Side-chain changes in a minibinder against a neurobeachin beta-propeller protein

The target was the neurobeachin beta-propeller domain-containing protein from Petrosaviidae, and the sequence used may represent only one domain of it.

Target sequence: MQSDYNRKDHVIIGTPFHILCGHDDVITCLFISRELDIVISGSNDATCVFHTLREGRYVRSIQHPSGCPISKLVASQHGRMVIYADNDLSLHMYSINGKYIASSESNGRLNFIELSSSGDFLVCAGDHGQIVLRSMHSLDVLQRFKESITFSSAGESSTKCKVIAYSCSIVSLKILSYVQLPEIH

Starting binder sequence: MRRDLRLRLRTPDGVWIIMVQGDIFVVADRRGGRIIIEVYEVEPDEIDDAVRAMTERFRARRRRR

Here is the predicted structure of the unmutated complex.
Amino acid sequence: MQSDYNRKDHVIIGTPFHILCGHDDVITCLFISRELDIVISGSNDATCVFHTLREGRYVRSIQHPSGCPISKLVASQHGRMVIYADNDLSLHMYSINGKYIASSESNGRLNFIELSSSGDFLVCAGDHGQIVLRSMHSLDVLQRFKESITFSSAGESSTKCKVIAYSCSIVSLKILSYVQLPEIH
Amino acid sequence: MRRDLRLRLRTPDGVWIIMVQGDIFVVADRRGGRIIIEVYEVEPDEIDDAVRAMTERFRARRRRR
């Protein structure tokens, strides 16, 4: 009974499978996919860096077109990605192979970007309750919503819609399945 | 269903991002003046313990400075 002191306390994080490098400034956003075998990181150094997930090998870098720090990034399983920069209020879409596809103004500062579960739609939410649905094929605006409206056109589950509504109305912080722990401050 | 987690915390020293997808656990960190991404493979039922352990490792490092 008294020997409970060592039960689960030996949880070992272990050695990292890979240690990836390539940024000169703060990393602000990440994307990972086992299916695509990729890790994409966005940084204040105005670059996105790509590594393979399984081998941890550097693949490529993309420089933000205007040299702006990258604030947010999303990528779909279909091999398309979008980067967002606060400094120039821009969205730029690339293939994961580094090929430029499209750009658009974000129509205001965004607090949140996320993909629908299908990966076909990009949800953008910003100040003053601006919620915008865009195509992940062209970056065109498909629909605009006032705050608190559920996106029925995206066909998403109610859980996804609740997360979006929460993020748009209060905080740009997103939590999927874990309680956020206040750390460091 | 707690498969995907994205936790982003700002620190005075840089970025601390934890991201979990399935059994892949990724931490963006600043170590020794370098900006790194650590990739771990963790059993799904151990994700909570791994997050807690990584958080505690970070707190311990901060307490030393």

All structures and outcomes described here were computed, and none comes from a measurement of binding.

The first round put lysine in place of the binder's Arg34, histidine in place of Arg59 and tyrosine in place of Arg62. When binding to the target was assessed, the variant was predicted to bind about as strongly as the running best, at this point the starting design. Arg34, on the binder's fourth strand, had only grazed the target's Cys21, and the lysine made no lasting contact. Positions 59 and 62, on the helix, had none before or after. The binder shifted on the target, bringing its Val39 and Glu41 against the target's Phe17, but to no apparent benefit. The substitutions were not kept.

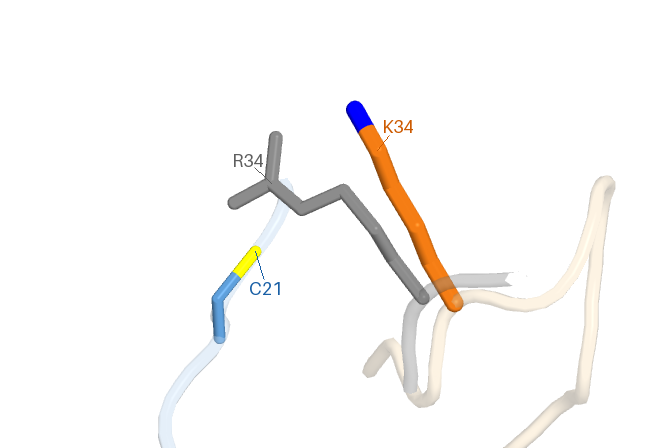
Lysine in place of the binder's Arg34 near the target's Cys21, with the old side chain in gray, the new one in orange and target residues in blue. The close-ups each come from a single predicted structure, whose polar contacts are dashed; some don't hold up in repeat predictions, and the text doesn't count them.

The second round put valine in place of Thr55, on the binder's helix. The modelled interaction kept roughly the strength of the running best. Valine resembles threonine in shape but has a methyl group where threonine has a hydroxyl. Neither held a steady contact with the target, which probably explains why the change in polarity mattered little, even though the binder settled in a different position. Thr55 stayed.

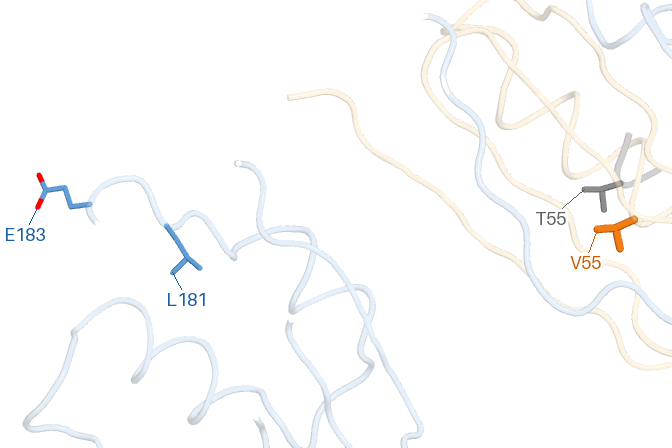
Valine in place of the binder's Thr55, with the target's Leu181 and Glu183.

Next came the binder carrying lysine in place of Tyr40, which was predicted to underperform the running best. On the fourth strand, the tyrosine had rested against Thr15 and Pro16 in a target loop. The variant could not be placed on the target with confidence, so the lysine's contacts were unknown. Aromatic rings pack well against proline, and a flexible, charged chain was plausibly a poor replacement for that broad surface. The tyrosine was retained.

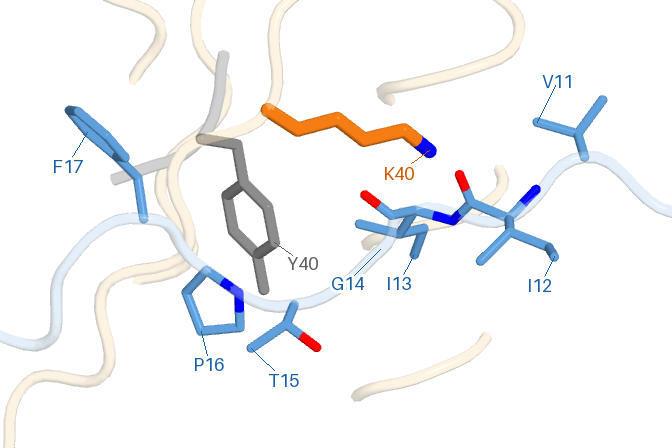
Lysine in place of the binder's Tyr40, laid onto the earlier design's pose, with the target's stretch from Val11 to Phe17.

In the fourth round, with asparagine in place of Ile37, the variant was expected to bind less strongly than the running best. This fourth-strand residue had done two jobs: its backbone hydrogen-bonded to that of the target's Leu20, and its side chain lay among the target's Leu20, Ile27 and Leu30. With asparagine, no reliable binding arrangement emerged. Burying an amide among hydrocarbon side chains costs it its hydrogen bonds to water, a likely reason for the decline. Ile37 remained.

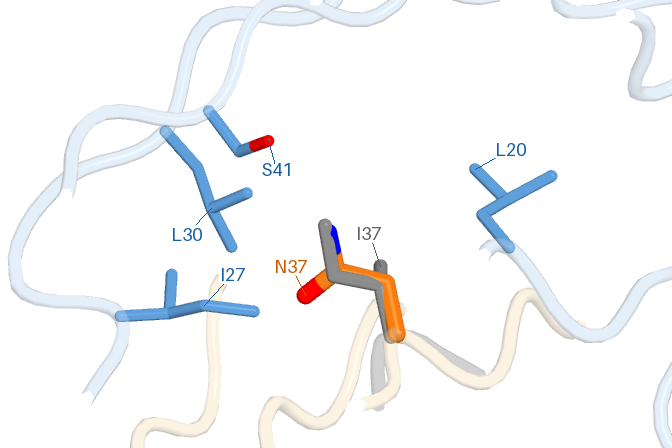
Asparagine in place of the binder's Ile37, with the target's Leu20, Ile27, Leu30 and Ser41.

The fifth round put leucine in place of the binder's Val39, further along the same strand. The computed interaction gained strength over the running best. Valine had formed backbone hydrogen bonds with the target's Phe17 and His18 while leaning on His18 and Leu20. Leucine preserved all of this and also reached Phe17 with its longer side chain. As the binder repositioned, its Glu41 met the target's Phe17 and its Ala50 met the target's Ile13. Contact with Phe17 had also appeared in the first round without a gain, so the benefit may have come from leucine filling this hydrophobic site more completely. The variant became the running best.

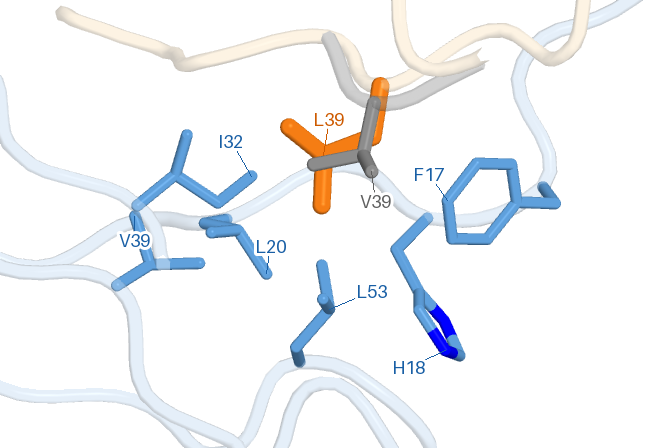
Leucine in place of the binder's Val39, with target residues including Phe17, His18 and Leu20.

The binder carrying leucine in place of Ile35 followed, and in the model it bound less well than the running best. Isoleucine, also on the fourth strand, had sat against His23, Asp25 and Ile27 of a target loop. Leucine touched the same residues and the target's Val26 besides, so the contacts did not explain the loss. Isoleucine branches closer to the backbone and generally suits strands better, which may have mattered here, although leucine had just helped at position 39. The substitution was dropped.

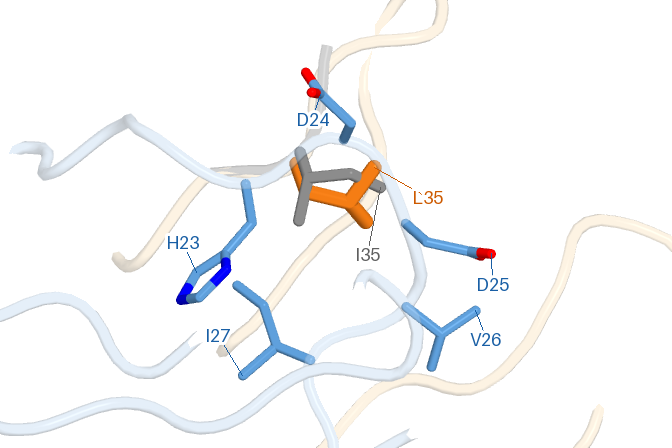
Leucine in place of the binder's Ile35, with the target's loop from His23 to Ile27.

The seventh round combined leucine in place of the binder's Ile17, valine in place of its Ile24 and alanine in place of its Val26. This variant was predicted to bind more strongly than the running best. On the second strand, Ile17 had spanned the target's Ile27, Thr28, Cys29 and Leu30, whereas leucine met only Cys29 and Leu30. On the third strand, Val24 kept the contacts with the target's Ile32 and Leu53 but gave up the one with its Arg34. The binder's Val26 had pressed on the target's Ile32, while alanine merely brushed Ile32 and Leu30. The binder's Met19 also lost touch with Ile32.

The contacts thus thinned and offered no direct explanation for the gain. Less bulk may have let the binder's sheet sit more comfortably, but no substitution was tested alone, and none could be credited individually. All three joined Leu39 in the running best.

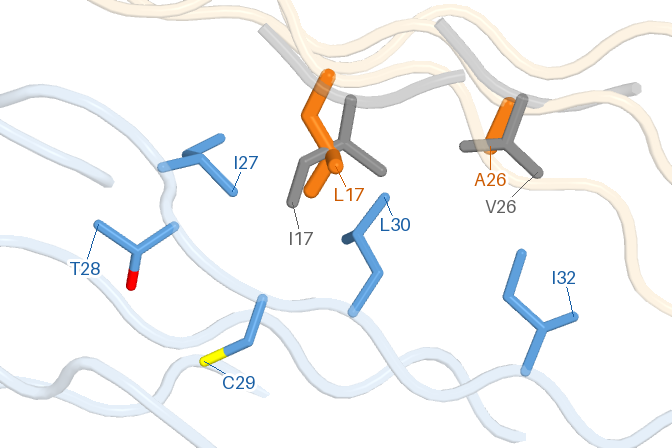
Leucine in place of the binder's Ile17 and alanine in place of its Val26, with the target's Ile27, Thr28, Cys29, Leu30 and Ile32.

With lysine in place of Arg8, on the binder's first strand, the eighth round's interaction was computed to be about as strong as that of the running best. Arginine had made only glancing contact with the target's Ile184 and His185, while lysine hydrogen-bonded to the backbone of the target's Thr28. Arginine had made that same bond in the starting design, suggesting that either long, positive side chain could supply it and that little depended on it. Arg8 was kept.

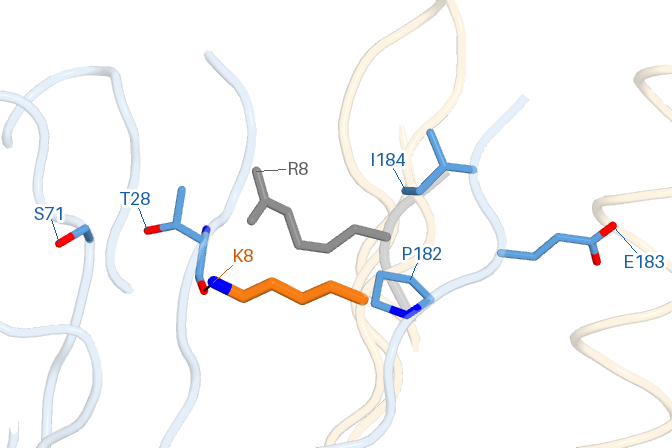
Lysine in place of the binder's Arg8, with target residues including Thr28 and Ile184.

In the ninth round the binder carried asparagine in place of Asp49, and it roughly matched the running best in predicted binding. This helix position went from skimming the target's Ile12 to resting against it. Removing a charge beside a hydrophobic residue can help, but asparagine is still polar and presumably offered the isoleucine little. The substitution was not carried forward.

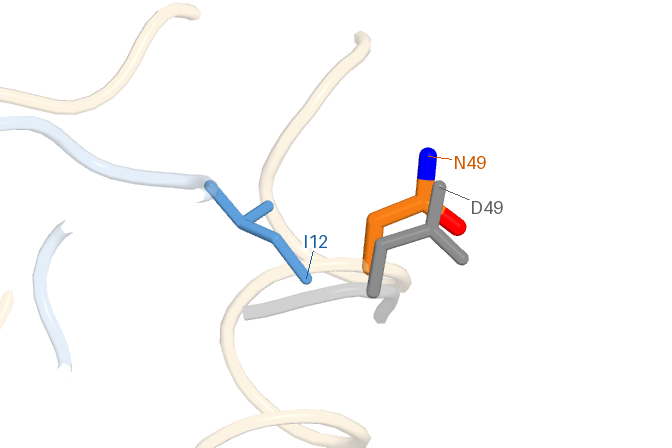
Asparagine in place of the binder's Asp49, beside the target's Ile12.

The tenth round assessed tyrosine in place of Leu9, on the first strand, and the variant was expected to bind about as well as the running best. Leucine had lain against Ile184, near the end of the target chain, and tyrosine found no consistent partner. Losing that contact at no evident cost suggested it was peripheral. Leu9 stayed.

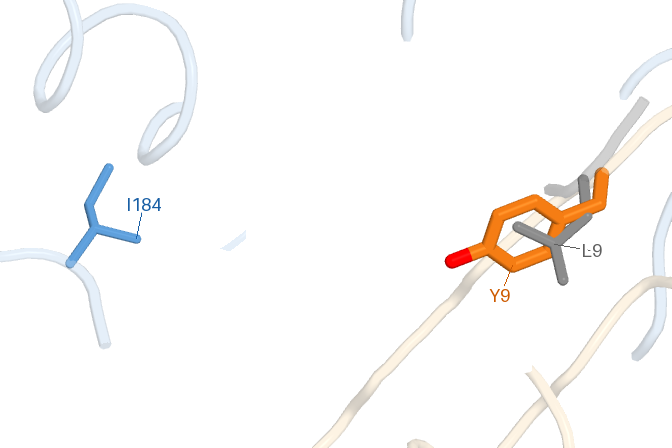
Tyrosine in place of the binder's Leu9, with the target's Ile184.

The eleventh round put alanine in place of Arg6, on the same strand. The modelled interaction again held about level with the running best. The arginine had formed a salt bridge with the target's Glu114 in the starting design, but by now it only grazed the target's Cys29. Alanine made no stable contact, while the binder's Gln21 gained a hydrogen bond to the backbone of the target's Ile32. The arginine appeared dispensable, though the new bond could have masked a small loss. The running best was unchanged.

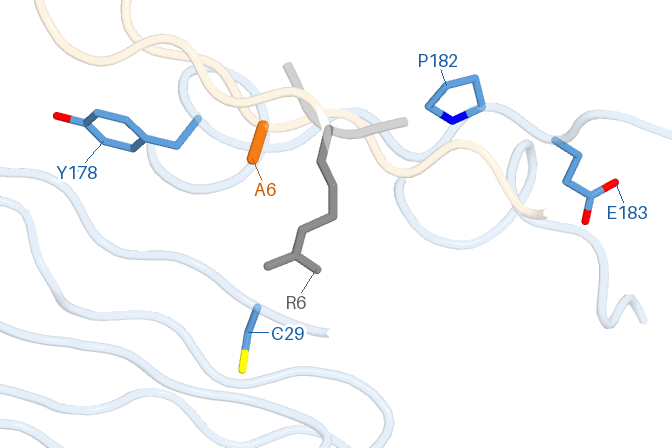
Alanine in place of the binder's Arg6, with target residues including Cys29 and Glu183.

The binder carrying isoleucine in place of Val15, on the second strand, came next and was computed to perform much like the running best. The binder moved on the target, but both side chains made only faint contact with the target's Val26. An extra carbon was apparently too little to change that, and the substitution was set aside.

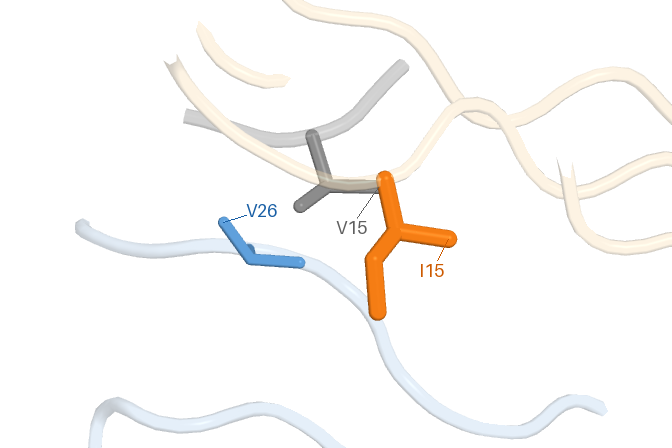
Isoleucine in place of the binder's Val15, near the target's Val26.

The thirteenth round put phenylalanine in place of Val15, and this variant was predicted to bind about as strongly as the running best. Where valine had scarcely reached the target's Val26, the ring lay against both Val26 and Thr28. Since three hydrophobic side chains of different sizes fared alike, this was probably an edge of the interface where extra contact counted for little. Val15 was retained.

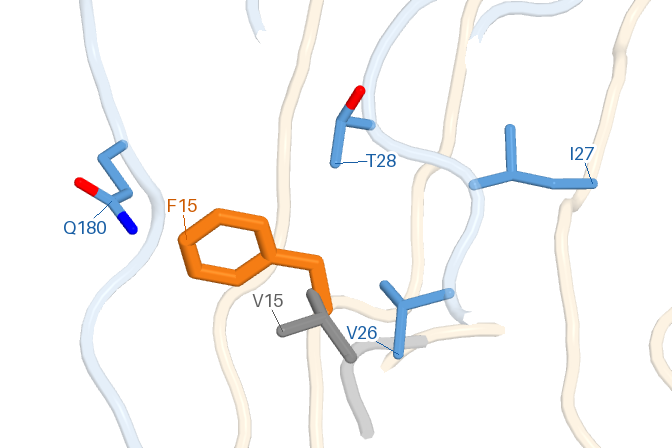
Phenylalanine in place of the binder's Val15, with target residues including Val26 and Thr28.

In the fourteenth round, with lysine in place of Ala50 on the helix, the predicted interaction grew stronger than that of the running best. Alanine had simply touched the target's Ile13, whereas lysine hydrogen-bonded to the backbone of Ile12 and Ile13. These residues end a target helix, where free carbonyl oxygens tend to welcome a positive hydrogen-bond donor, so the lysine may have acted as a cap. The binder's Arg52 also gained a salt bridge with the target's Asp9, its Arg57 reached Ile13, and its Asp23 came to lie against the target's Arg34. A salt bridge between the binder's Arg30 and the target's Asp25 was lost. Lys50 was carried into the running best.

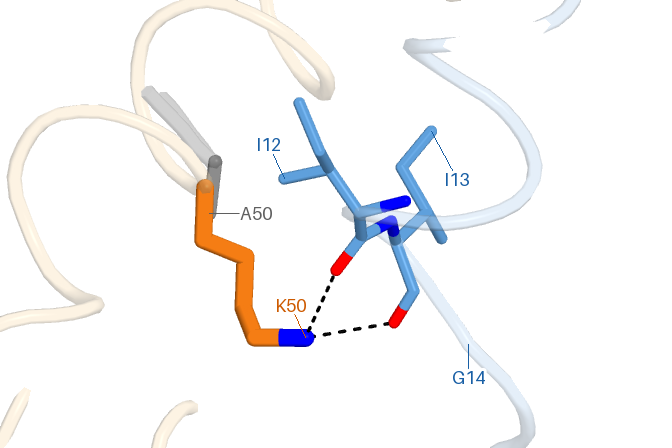
Lysine in place of the binder's Ala50, with the target's Ile12, Ile13 and Gly14.

The fifteenth round's binder carried lysine in place of Arg10, glycine in place of Leu39 and glycine in place of Ala53. It was predicted to fall far short of the running best. Arg10, on the first strand, had formed a salt bridge with the target's Glu183. Leu39 had paired with the target's backbone and packed against its Phe17, His18 and Leu20, and Ala53, on the helix, had nestled against the target's Asp9, Ile12 and Ile13. The variant yielded no trustworthy position on the target. Glycine removes side-chain packing and tends to destabilize both strands and helices, making the glycines likelier causes than the conservative lysine, but the effects could not be separated. None was kept.

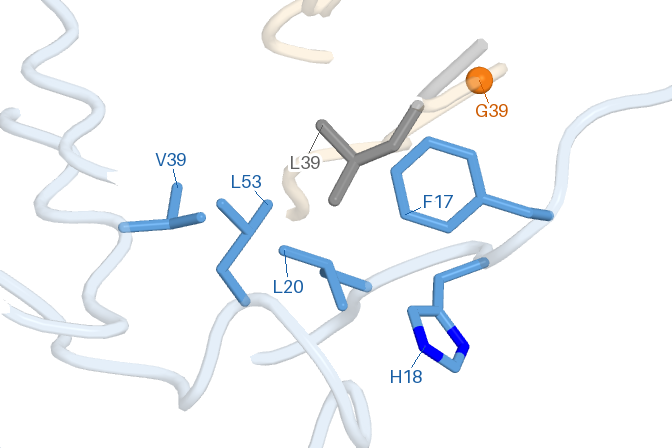
Glycine in place of the binder's Leu39, laid onto the earlier design's pose, with target residues including Phe17, His18 and Leu20.

The best design overall was the one from the fourteenth round, carrying Leu17, Val24, Ala26, Leu39 and Lys50. It was predicted to bind far better than the starting design, and its interface was modelled with confidence.

Final binder sequence: MRRDLRLRLRTPDGVWLIMVQGDVFAVADRRGGRIIIELYEVEPDEIDDKVRAMTERFRARRRRR

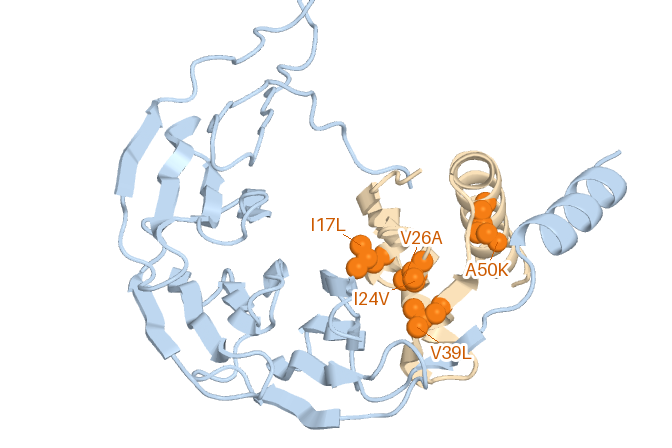
The whole final complex, with the target in pale blue, the binder in pale orange and the side chains that differ from the start as orange spheres.

Against this target, the predictions favored a binder strand that paired backbone to backbone with the target's Phe17, His18 and Leu20 and carried well-fitted, largely hydrophobic side chains. On the binder, that meant isoleucine at 35 against the target's His23 to Ile27 loop, isoleucine at 37 among its Leu20, Ile27 and Leu30, leucine at 39 beside its Phe17, and tyrosine at 40 over its Thr15 and Pro16. Near the target's Leu30 and Ile32, they favored the less bulky set of binder residues Leu17, Val24 and Ala26, tested only as a group. On the binder's helix, they favored lysine at 50, able to donate hydrogen bonds to the backbone of the target's Ile12 and Ile13.

Binder positions 6, 8, 9, 15, 34, 49, 55, 59 and 62 tolerated the substitutions tried without predicted gain, even where contacts were added. The predictions argued against a polar side chain at 37, lysine at 40, leucine at 35 and, on the evidence of a combined variant only, glycine at 39 and 53.